The target is a protein of the carbon-nitrogen hydrolase family from the bacterium Endozoicomonas atrinae, and the chain shown may be only one domain of it. Enzymes of this family typically break carbon-nitrogen bonds other than those of ordinary peptides.

Target sequence: MKSTSFTIVQLKVEYKDKEKNIASVDKLLAECTTIGDITLLPEMFSTGYIFDSKEEIHSLSEDFDDSATINKLTEMAQTYETLFVAGIAEKADNKYYNSVAVVDGSGLRYKYRKISQNRIDRQYFSRGKELLTFEHGSVQFKCW

The site combines two strands, Thr4 to Leu11 and Val139 to Cys143, with nearby pieces: the helix residues Leu28 and Glu31, the loop from Cys32 to Thr34, and a patch around Glu43, Tyr49 and Arg119. It is largely greasy, with charged and polar groups at its rim. The binder is a small protein of 76 residues, which lays its first strand along the target's Val139 to Cys143 strand and its fifth along Thr4 to Leu11.

Starting binder: MEEEVSKLELEFPNPNGELVTITIEIITTIDKDKPPKTYVFLKMDGKTTVVKLDKPNQILAVIASDKGISFFFERN

A model of the two together, with the target as the first chain:
């Protein structure tokens, strides 16, 4: 009999303060009685959704091939034995995306660039082109 | 007011070999002047359970299987 467990974190995001947001996730998870197979963090958990300029978007967005946030999530994934599904502002090829990183103890496994956009997304982010499907623990997942 | 929407769909085989679909949909309000409100929609077999996370740093634990969905608050 298979089951999948989730830890869903409603993080009080400190806008633009990545280090504090990451530390808050770590503290919250350390206090949990149980931690699920998968931990869901909010969209834009590391920065929040408030940006003052395009220059700020550039400075806060991360290259997923060299991301301090993903490195910290990898360490926490090792510590808590969980798969993170986390919203992170991505920069790539002179564009910015509202992205989801899927991170385990080995690092970034999958990413998804959000296709559906709200008004804030349209101001700052490009649309993704592909839905993400993946398998974890013999269960098929779809993100959109 | 803007909303962000995240959706995860899971598929499990039941003992009869039929696929059971479970959906977790998370909607969070975005307002720079107010704390965010998060609603988690847990969907299975045409029924939807809505859980409101109305405190900062609240954590919901969810267990999903071919038998159903259960949940509890970690720090409630």

Nothing here is measured: the structures are computed, and so is every effect on binding, judged from the modelled complexes. Each round tests a pair of replacements on the running best, which at first is the starting binder.

The first round makes N57K/K67M, at the start of the binder's fifth strand and in the loop after it. Mutant N57K/K67M; the target binding is predicted to be diminished. In the running best, Asn57 pairs backbone to backbone with the target's Gln10, and its side chain hydrogen-bonds to the backbone of Lys12. Lys57 keeps only a contact with Leu28, while residue 67 touches Met1 either way. A likely reason is that a second positive charge sits poorly beside the target's Lys12. The starting binder stays the running best.

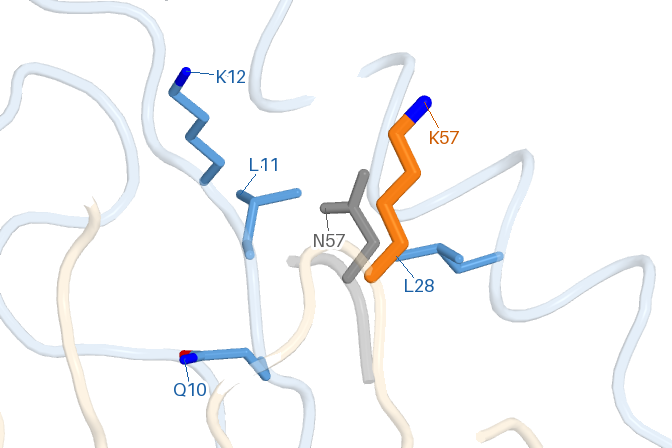
Close-up of N57K, with the old side chain gray, the new one orange and the target's Gln10, Leu11, Lys12 and Leu28 blue. Dashes in these pictures mark polar contacts in a single prediction; the discussion ignores those that don't recur across predictions.

The next round is L8F/L60H, on the binder's first and fifth strands. The L8F/L60H variant's predicted grip on the target is far looser than before. Leu8 lies against the target's Phe6, Leu40 and Cys143; Phe8 turns to Val85, Phe141 and Cys143. Leu60 rests on Ile8, and His60 gives up that contact for a hydrogen bond to Gln10, though the backbone pairing with Ile8 survives. Polar histidine may be a poor trade for leucine beside a greasy isoleucine, but the pair doesn't show which replacement does the harm. The running best is unchanged.

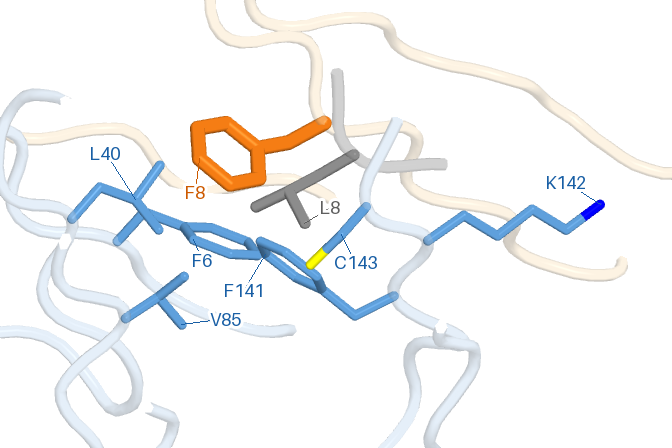
Close-up of L8F beside the target's Phe6, Leu40, Val85, Phe141, Lys142 and Cys143.

F12N/I59V changes the end of the first strand and the middle of the fifth. Variant F12N/I59V is annotated, by prediction, as strongly affinity-lowering. Phe12 covers the target's Ser3, Thr4 and Val139, and Ile59 reaches Val9, Leu28 and Cys32. In the variant the model can't place either new residue reliably, so there are no new contacts to compare. Losing a large greasy ring for a small polar side chain at 12 is a plausible cause, since valine differs little from isoleucine, but this round doesn't separate the two. The pair is dropped.

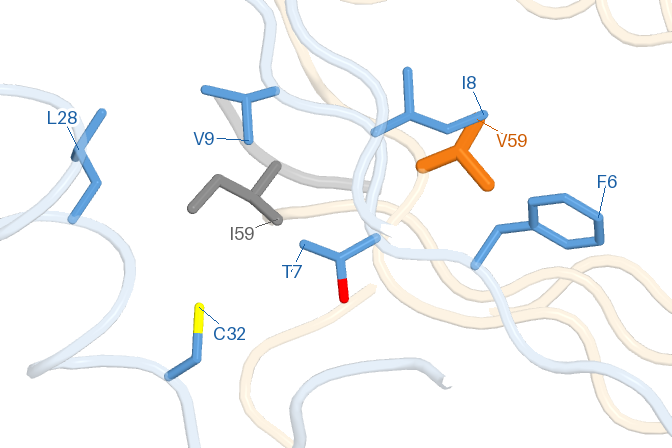
Close-up of I59V, laid onto the earlier design's pose, near the target's Phe6, Thr7, Ile8, Val9, Leu28 and Cys32.

E2W/L8Q pairs a loop residue near the binder's front end with position 8 again. In the E2W/L8Q variant, the interaction with the target is predicted to be weakened. Glu2 forms a salt bridge with the target's Arg119 and also touches Ile120; Trp2 has no lasting contact. Gln8 keeps Leu40 but loses Phe6 and Cys143. Tryptophan has no charge to offer Arg119, and glutamine is polar in a greasy pocket, so either could plausibly contribute. The starting binder is still the one to beat.

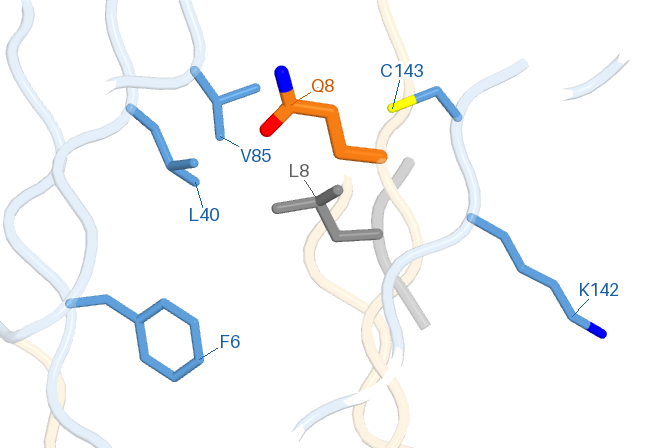
Close-up of L8Q near the target's Phe6, Leu40, Val85, Lys142 and Cys143.

L8Y/A61Q returns to position 8 and adds a change on the fifth strand. Mutant L8Y/A61Q; the target binding is predicted to be enhanced. Tyr8 loses Phe6 but holds Leu40 and Cys143 and gains Val85 and Phe141. Ala61 has only a marginal contact with Phe6, whereas Gln61 hydrogen-bonds to Thr7 and to the backbone of Thr34. The larger aromatic ring and the longer polar side chain both plausibly help, though their shares can't be told apart. The gain comes despite the loss of the backbone pairing between Asn57 and Gln10. L8Y/A61Q becomes the running best.

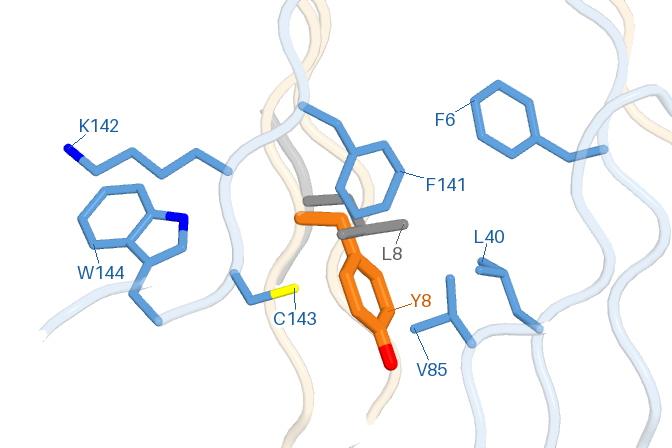
Close-up of L8Y among the target's Phe6, Leu40, Val85, Phe141, Lys142, Cys143 and Trp144.

On that background, K7L/A64V alters the first strand and the far end of the fifth. The K7L/A64V variant's predicted grip on the target is about the same, no tighter or looser than before. Residue 7 pairs with the backbone of the target's Trp144 and touches its side chain, as lysine or as leucine. Val64 keeps the backbone pairing with Thr4 and adds contacts with Thr4 and Phe6. That extra greasy surface brings no predicted gain, perhaps because it is small; a hydrogen bond from Ser6 to Glu43 also disappears. The pair is not carried forward.

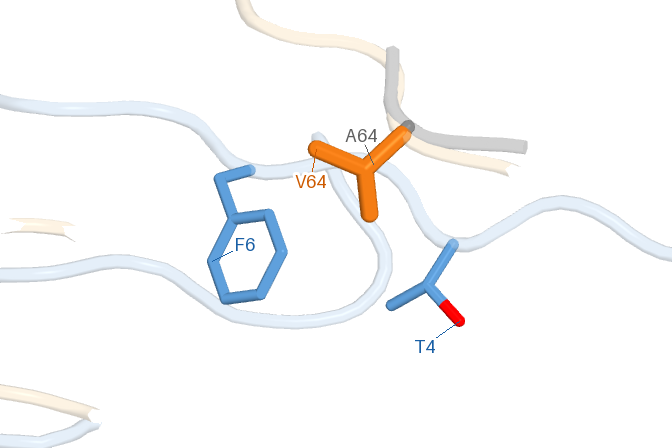
Close-up of A64V beside the target's Thr4 and Phe6.

L53Q/V62I touches the fourth and fifth strands. Variant L53Q/V62I is annotated, by prediction, as affinity-lowering. Residue 53 keeps its backbone hydrogen bond to Gln10 and its contact there. Ile62 keeps the backbone pairing with Phe6 and adds contacts with Phe6 and Ile8. At the two sites themselves, then, nothing is lost, and the contacts don't explain the result. Elsewhere Ser6 loses Glu43 and Thr38 loses its backbone hydrogen bond to Gln10, while Asn57 regains its pairing with Gln10. L8Y/A61Q remains the running best.

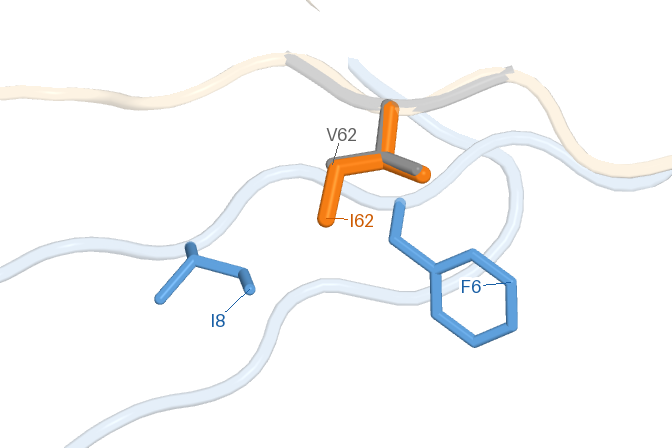
Close-up of V62I beside the target's Phe6 and Ile8.

E4S/L10V makes two replacements on the first strand. In the E4S/L10V variant, the interaction with the target is predicted to be strengthened. Glu4 hydrogen-bonds to the backbone of the target's Glu43 but sets one negative charge near another. Ser4 still hydrogen-bonds to Glu43 and touches Tyr49, without that charge. Val10 gives up Thr4 but keeps Phe6, Val139 and Phe141. Relief of the repulsion at Glu43 is a reasonable explanation, though L10V may share in the gain. These replacements join L8Y and A61Q in the running best.

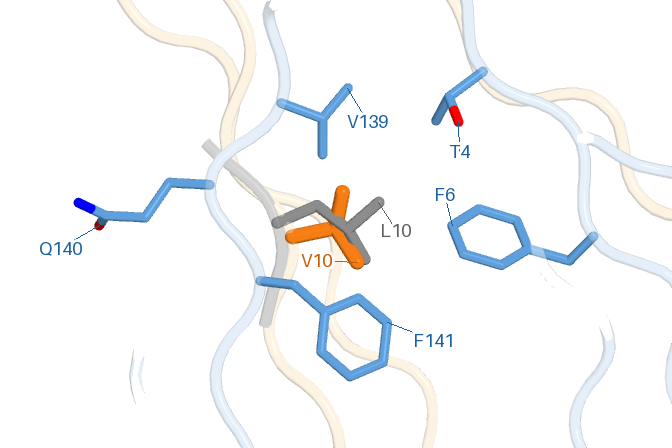
Close-up of L10V near the target's Thr4, Phe6, Val139, Gln140 and Phe141.

V5T/S65T adds a threonine near the start of the first strand and another at the end of the fifth. Mutant V5T/S65T; the target binding is predicted to be preserved, or very nearly so. Residue 5 meets Glu43 through its backbone, and residue 65 touches Ser3, both before and after. With the contacts intact and the changes in size modest, little shift is expected. The running best stands.

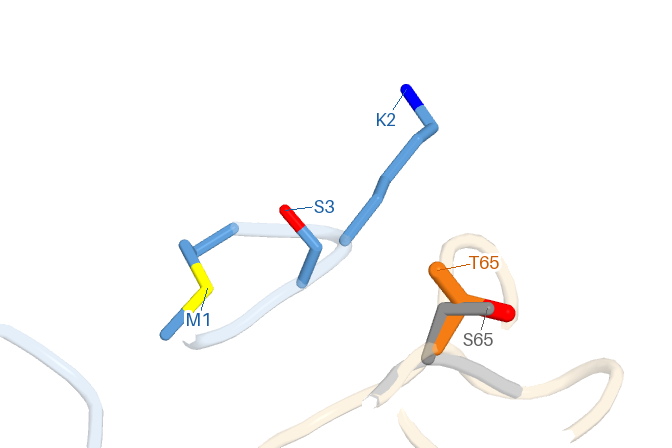
Close-up of S65T near the target's Met1, Lys2 and Ser3.

N57Q/I59P places two changes close together on the fifth strand. The N57Q/I59P variant's predicted grip on the target is looser than before. Gln57 loses the hydrogen bond to the backbone of Lys12, though it touches Leu11 and Leu28. Pro59 keeps Leu28 and Cys32 but loses Thr7 and Val9, and the neighboring backbone links from Pro56 to Lys12 and from Gln58 to Gln10 vanish. Proline generally disrupts strands, which may account for much of this, but N57Q can't be cleared. The pair is left behind.

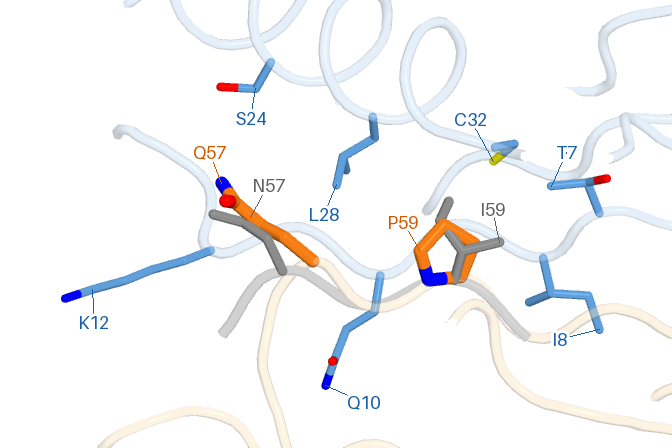
Close-up of I59P and N57Q near the target's Thr7, Ile8, Gln10, Lys12, Ser24, Leu28 and Cys32.

K7D/K67M revisits two positions, one on the first strand and one in the late loop. Variant K7D/K67M is annotated, by prediction, as affinity-preserving, with about the same strength. Asp7 keeps both the backbone pairing and the contact with the target's Trp144, even though the charge is reversed. Met67 touches Met1, where Lys67 has no steady partner. An uncharged neighbor such as tryptophan may simply be indifferent to the sign at position 7. The running best is kept.

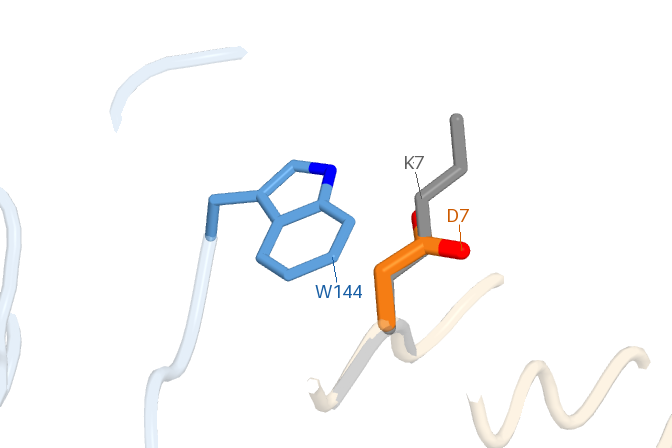
Close-up of K7D beside the target's Trp144.

Q61Y/D66I changes the fifth strand and the loop that follows. In the Q61Y/D66I variant, the interaction with the target is predicted to be preserved, more or less. Gln61's hydrogen bonds to Thr7 and the backbone of Thr34 give way to one from Tyr61 to Ser5, with contacts to Thr34 and Gly36. Ile66 meets Met1, where Asp66 only grazes Lys2. Tyrosine is also able to hydrogen-bond, so one set of contacts may roughly replace the other. The variant doesn't displace the running best.

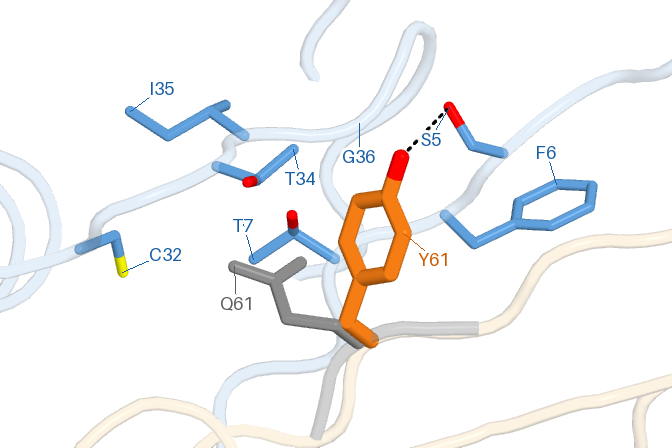
Close-up of Q61Y near the target's Ser5, Phe6, Thr7, Cys32, Thr34, Ile35 and Gly36.

K7W/D31G combines position 7 with a loop between the second and third strands. Mutant K7W/D31G; the target binding is predicted to be preserved, close to its earlier level. Trp7 retains the backbone pairing and contact with the target's Trp144. Residue 31 stays at the margin, near Ile50 in both forms. The backbone link at 7 probably matters more than the side chain there. The running best is unaltered.

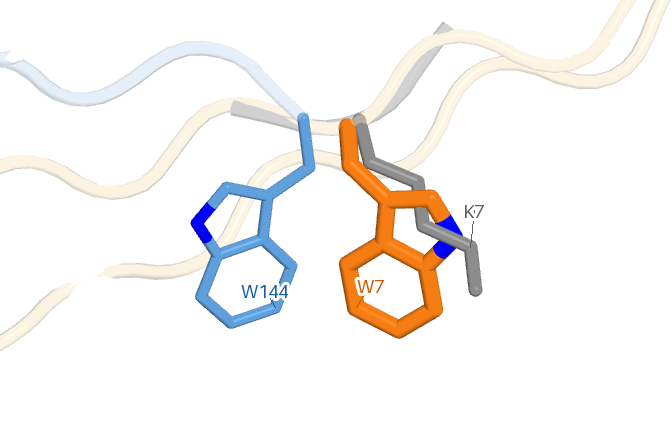
Close-up of K7W beside the target's Trp144.

K32A/I63H joins a loop change to one on the fifth strand. The K32A/I63H variant's predicted grip on the target is roughly as it was, no tighter or looser than before. Ala32 all but loses the contact that Lys32 makes with Ile50. His63 hydrogen-bonds to Ser3, where Ile63 has only faint contact with Thr4 and Ser5. A small loss and a small polar gain may offset each other. Neither replacement is adopted.

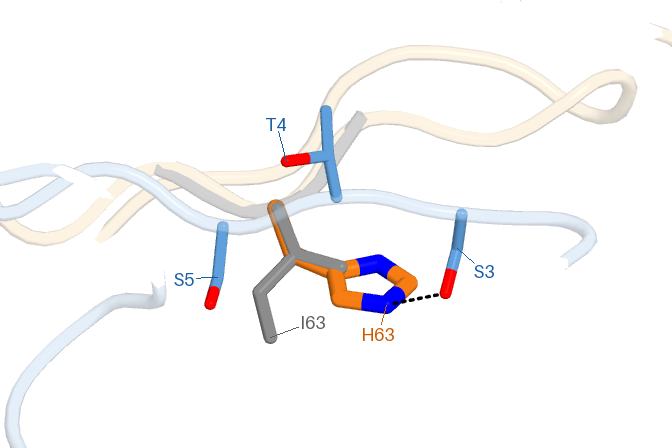
Close-up of I63H near the target's Ser3, Thr4 and Ser5.

V62A/E74D trims a fifth-strand residue and one near the binder's tail. Variant V62A/E74D is annotated, by prediction, as affinity-preserving, with little change. Ala62 loses the side-chain contact with Phe6 but keeps the backbone pairing. Asp74 repeats the contacts of Glu74 with Cys32 and Thr33, including its hydrogen bonds to Thr33. Aspartate carries the same charge on a slightly shorter side chain, which fits the small effect. The running best holds.

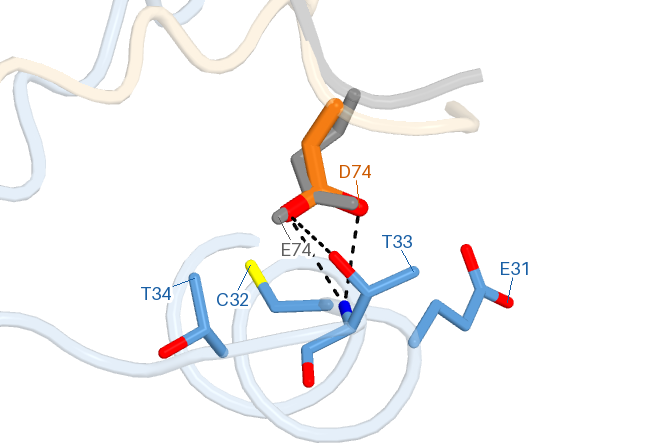
Close-up of E74D near the target's Glu31, Cys32, Thr33 and Thr34.

I59V/L60M alters two neighbors on the fifth strand. In the I59V/L60M variant, the interaction with the target is predicted to be preserved, at about the same strength. Val59 keeps Leu28 and Cys32 but drops Thr7 and Val9. Met60 keeps the backbone pairing with Ile8 while losing the side-chain contact. Both newcomers are still greasy, which may be why so little changes. The running best is again retained.

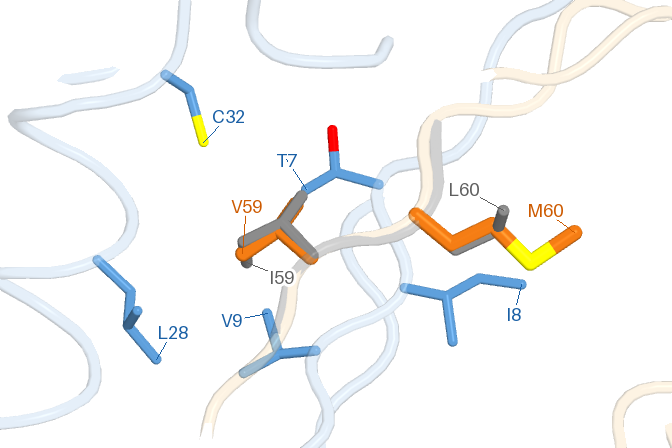
Close-up of I59V and L60M near the target's Thr7, Ile8, Val9, Leu28 and Cys32.

The overall best is therefore the starting binder with E4S, L8Y, L10V and A61Q. It is predicted to bind far more strongly than the start, through an interface modelled with confidence.

Final binder: MEESVSKYEVEFPNPNGELVTITIEIITTIDKDKPPKTYVFLKMDGKTTVVKLDKPNQILQVIASDKGISFFFERN

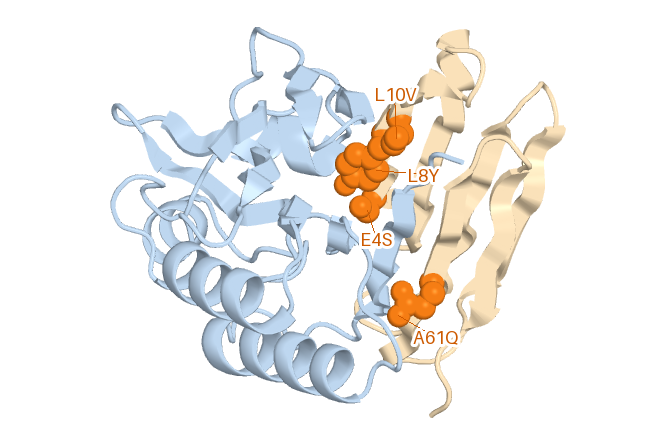
The whole final complex, with the target pale blue, the binder pale orange and the side chains that differ from the start shown as orange spheres.

What the predictions favor is a binder that pairs its outer strands with the target's two and then fits its side chains to each neighborhood. On the first strand, residues 7, 9 and 11 pair through their backbones with Trp144, Lys142 and Gln140. Position 7 accepts lysine, leucine, aspartate or tryptophan. Position 8 faces a greasy pocket and does best as tyrosine; glutamine appears only in a weaker pair, and phenylalanine is unresolved because it came with L60H. Position 10 wants a greasy side chain such as valine. Near Glu43, position 4 seems better served by a small polar residue than by an acid, though E4S and L10V were never separated.

On the fifth strand, keep position 57 as asparagine and avoid lysine there: K67M, its partner, is harmless in a later pair. Position 59 suits isoleucine or valine, while proline is a risk. Position 60 tolerates leucine or methionine, with histidine suspect. Position 61 works as glutamine or tyrosine, both able to hydrogen-bond. At the edges, an acid at position 2 suits Arg119, and an acid at 74 suits the Thr33 loop. Phe12 is best left alone, since its one replacement, by asparagine, belongs to a much weaker pair.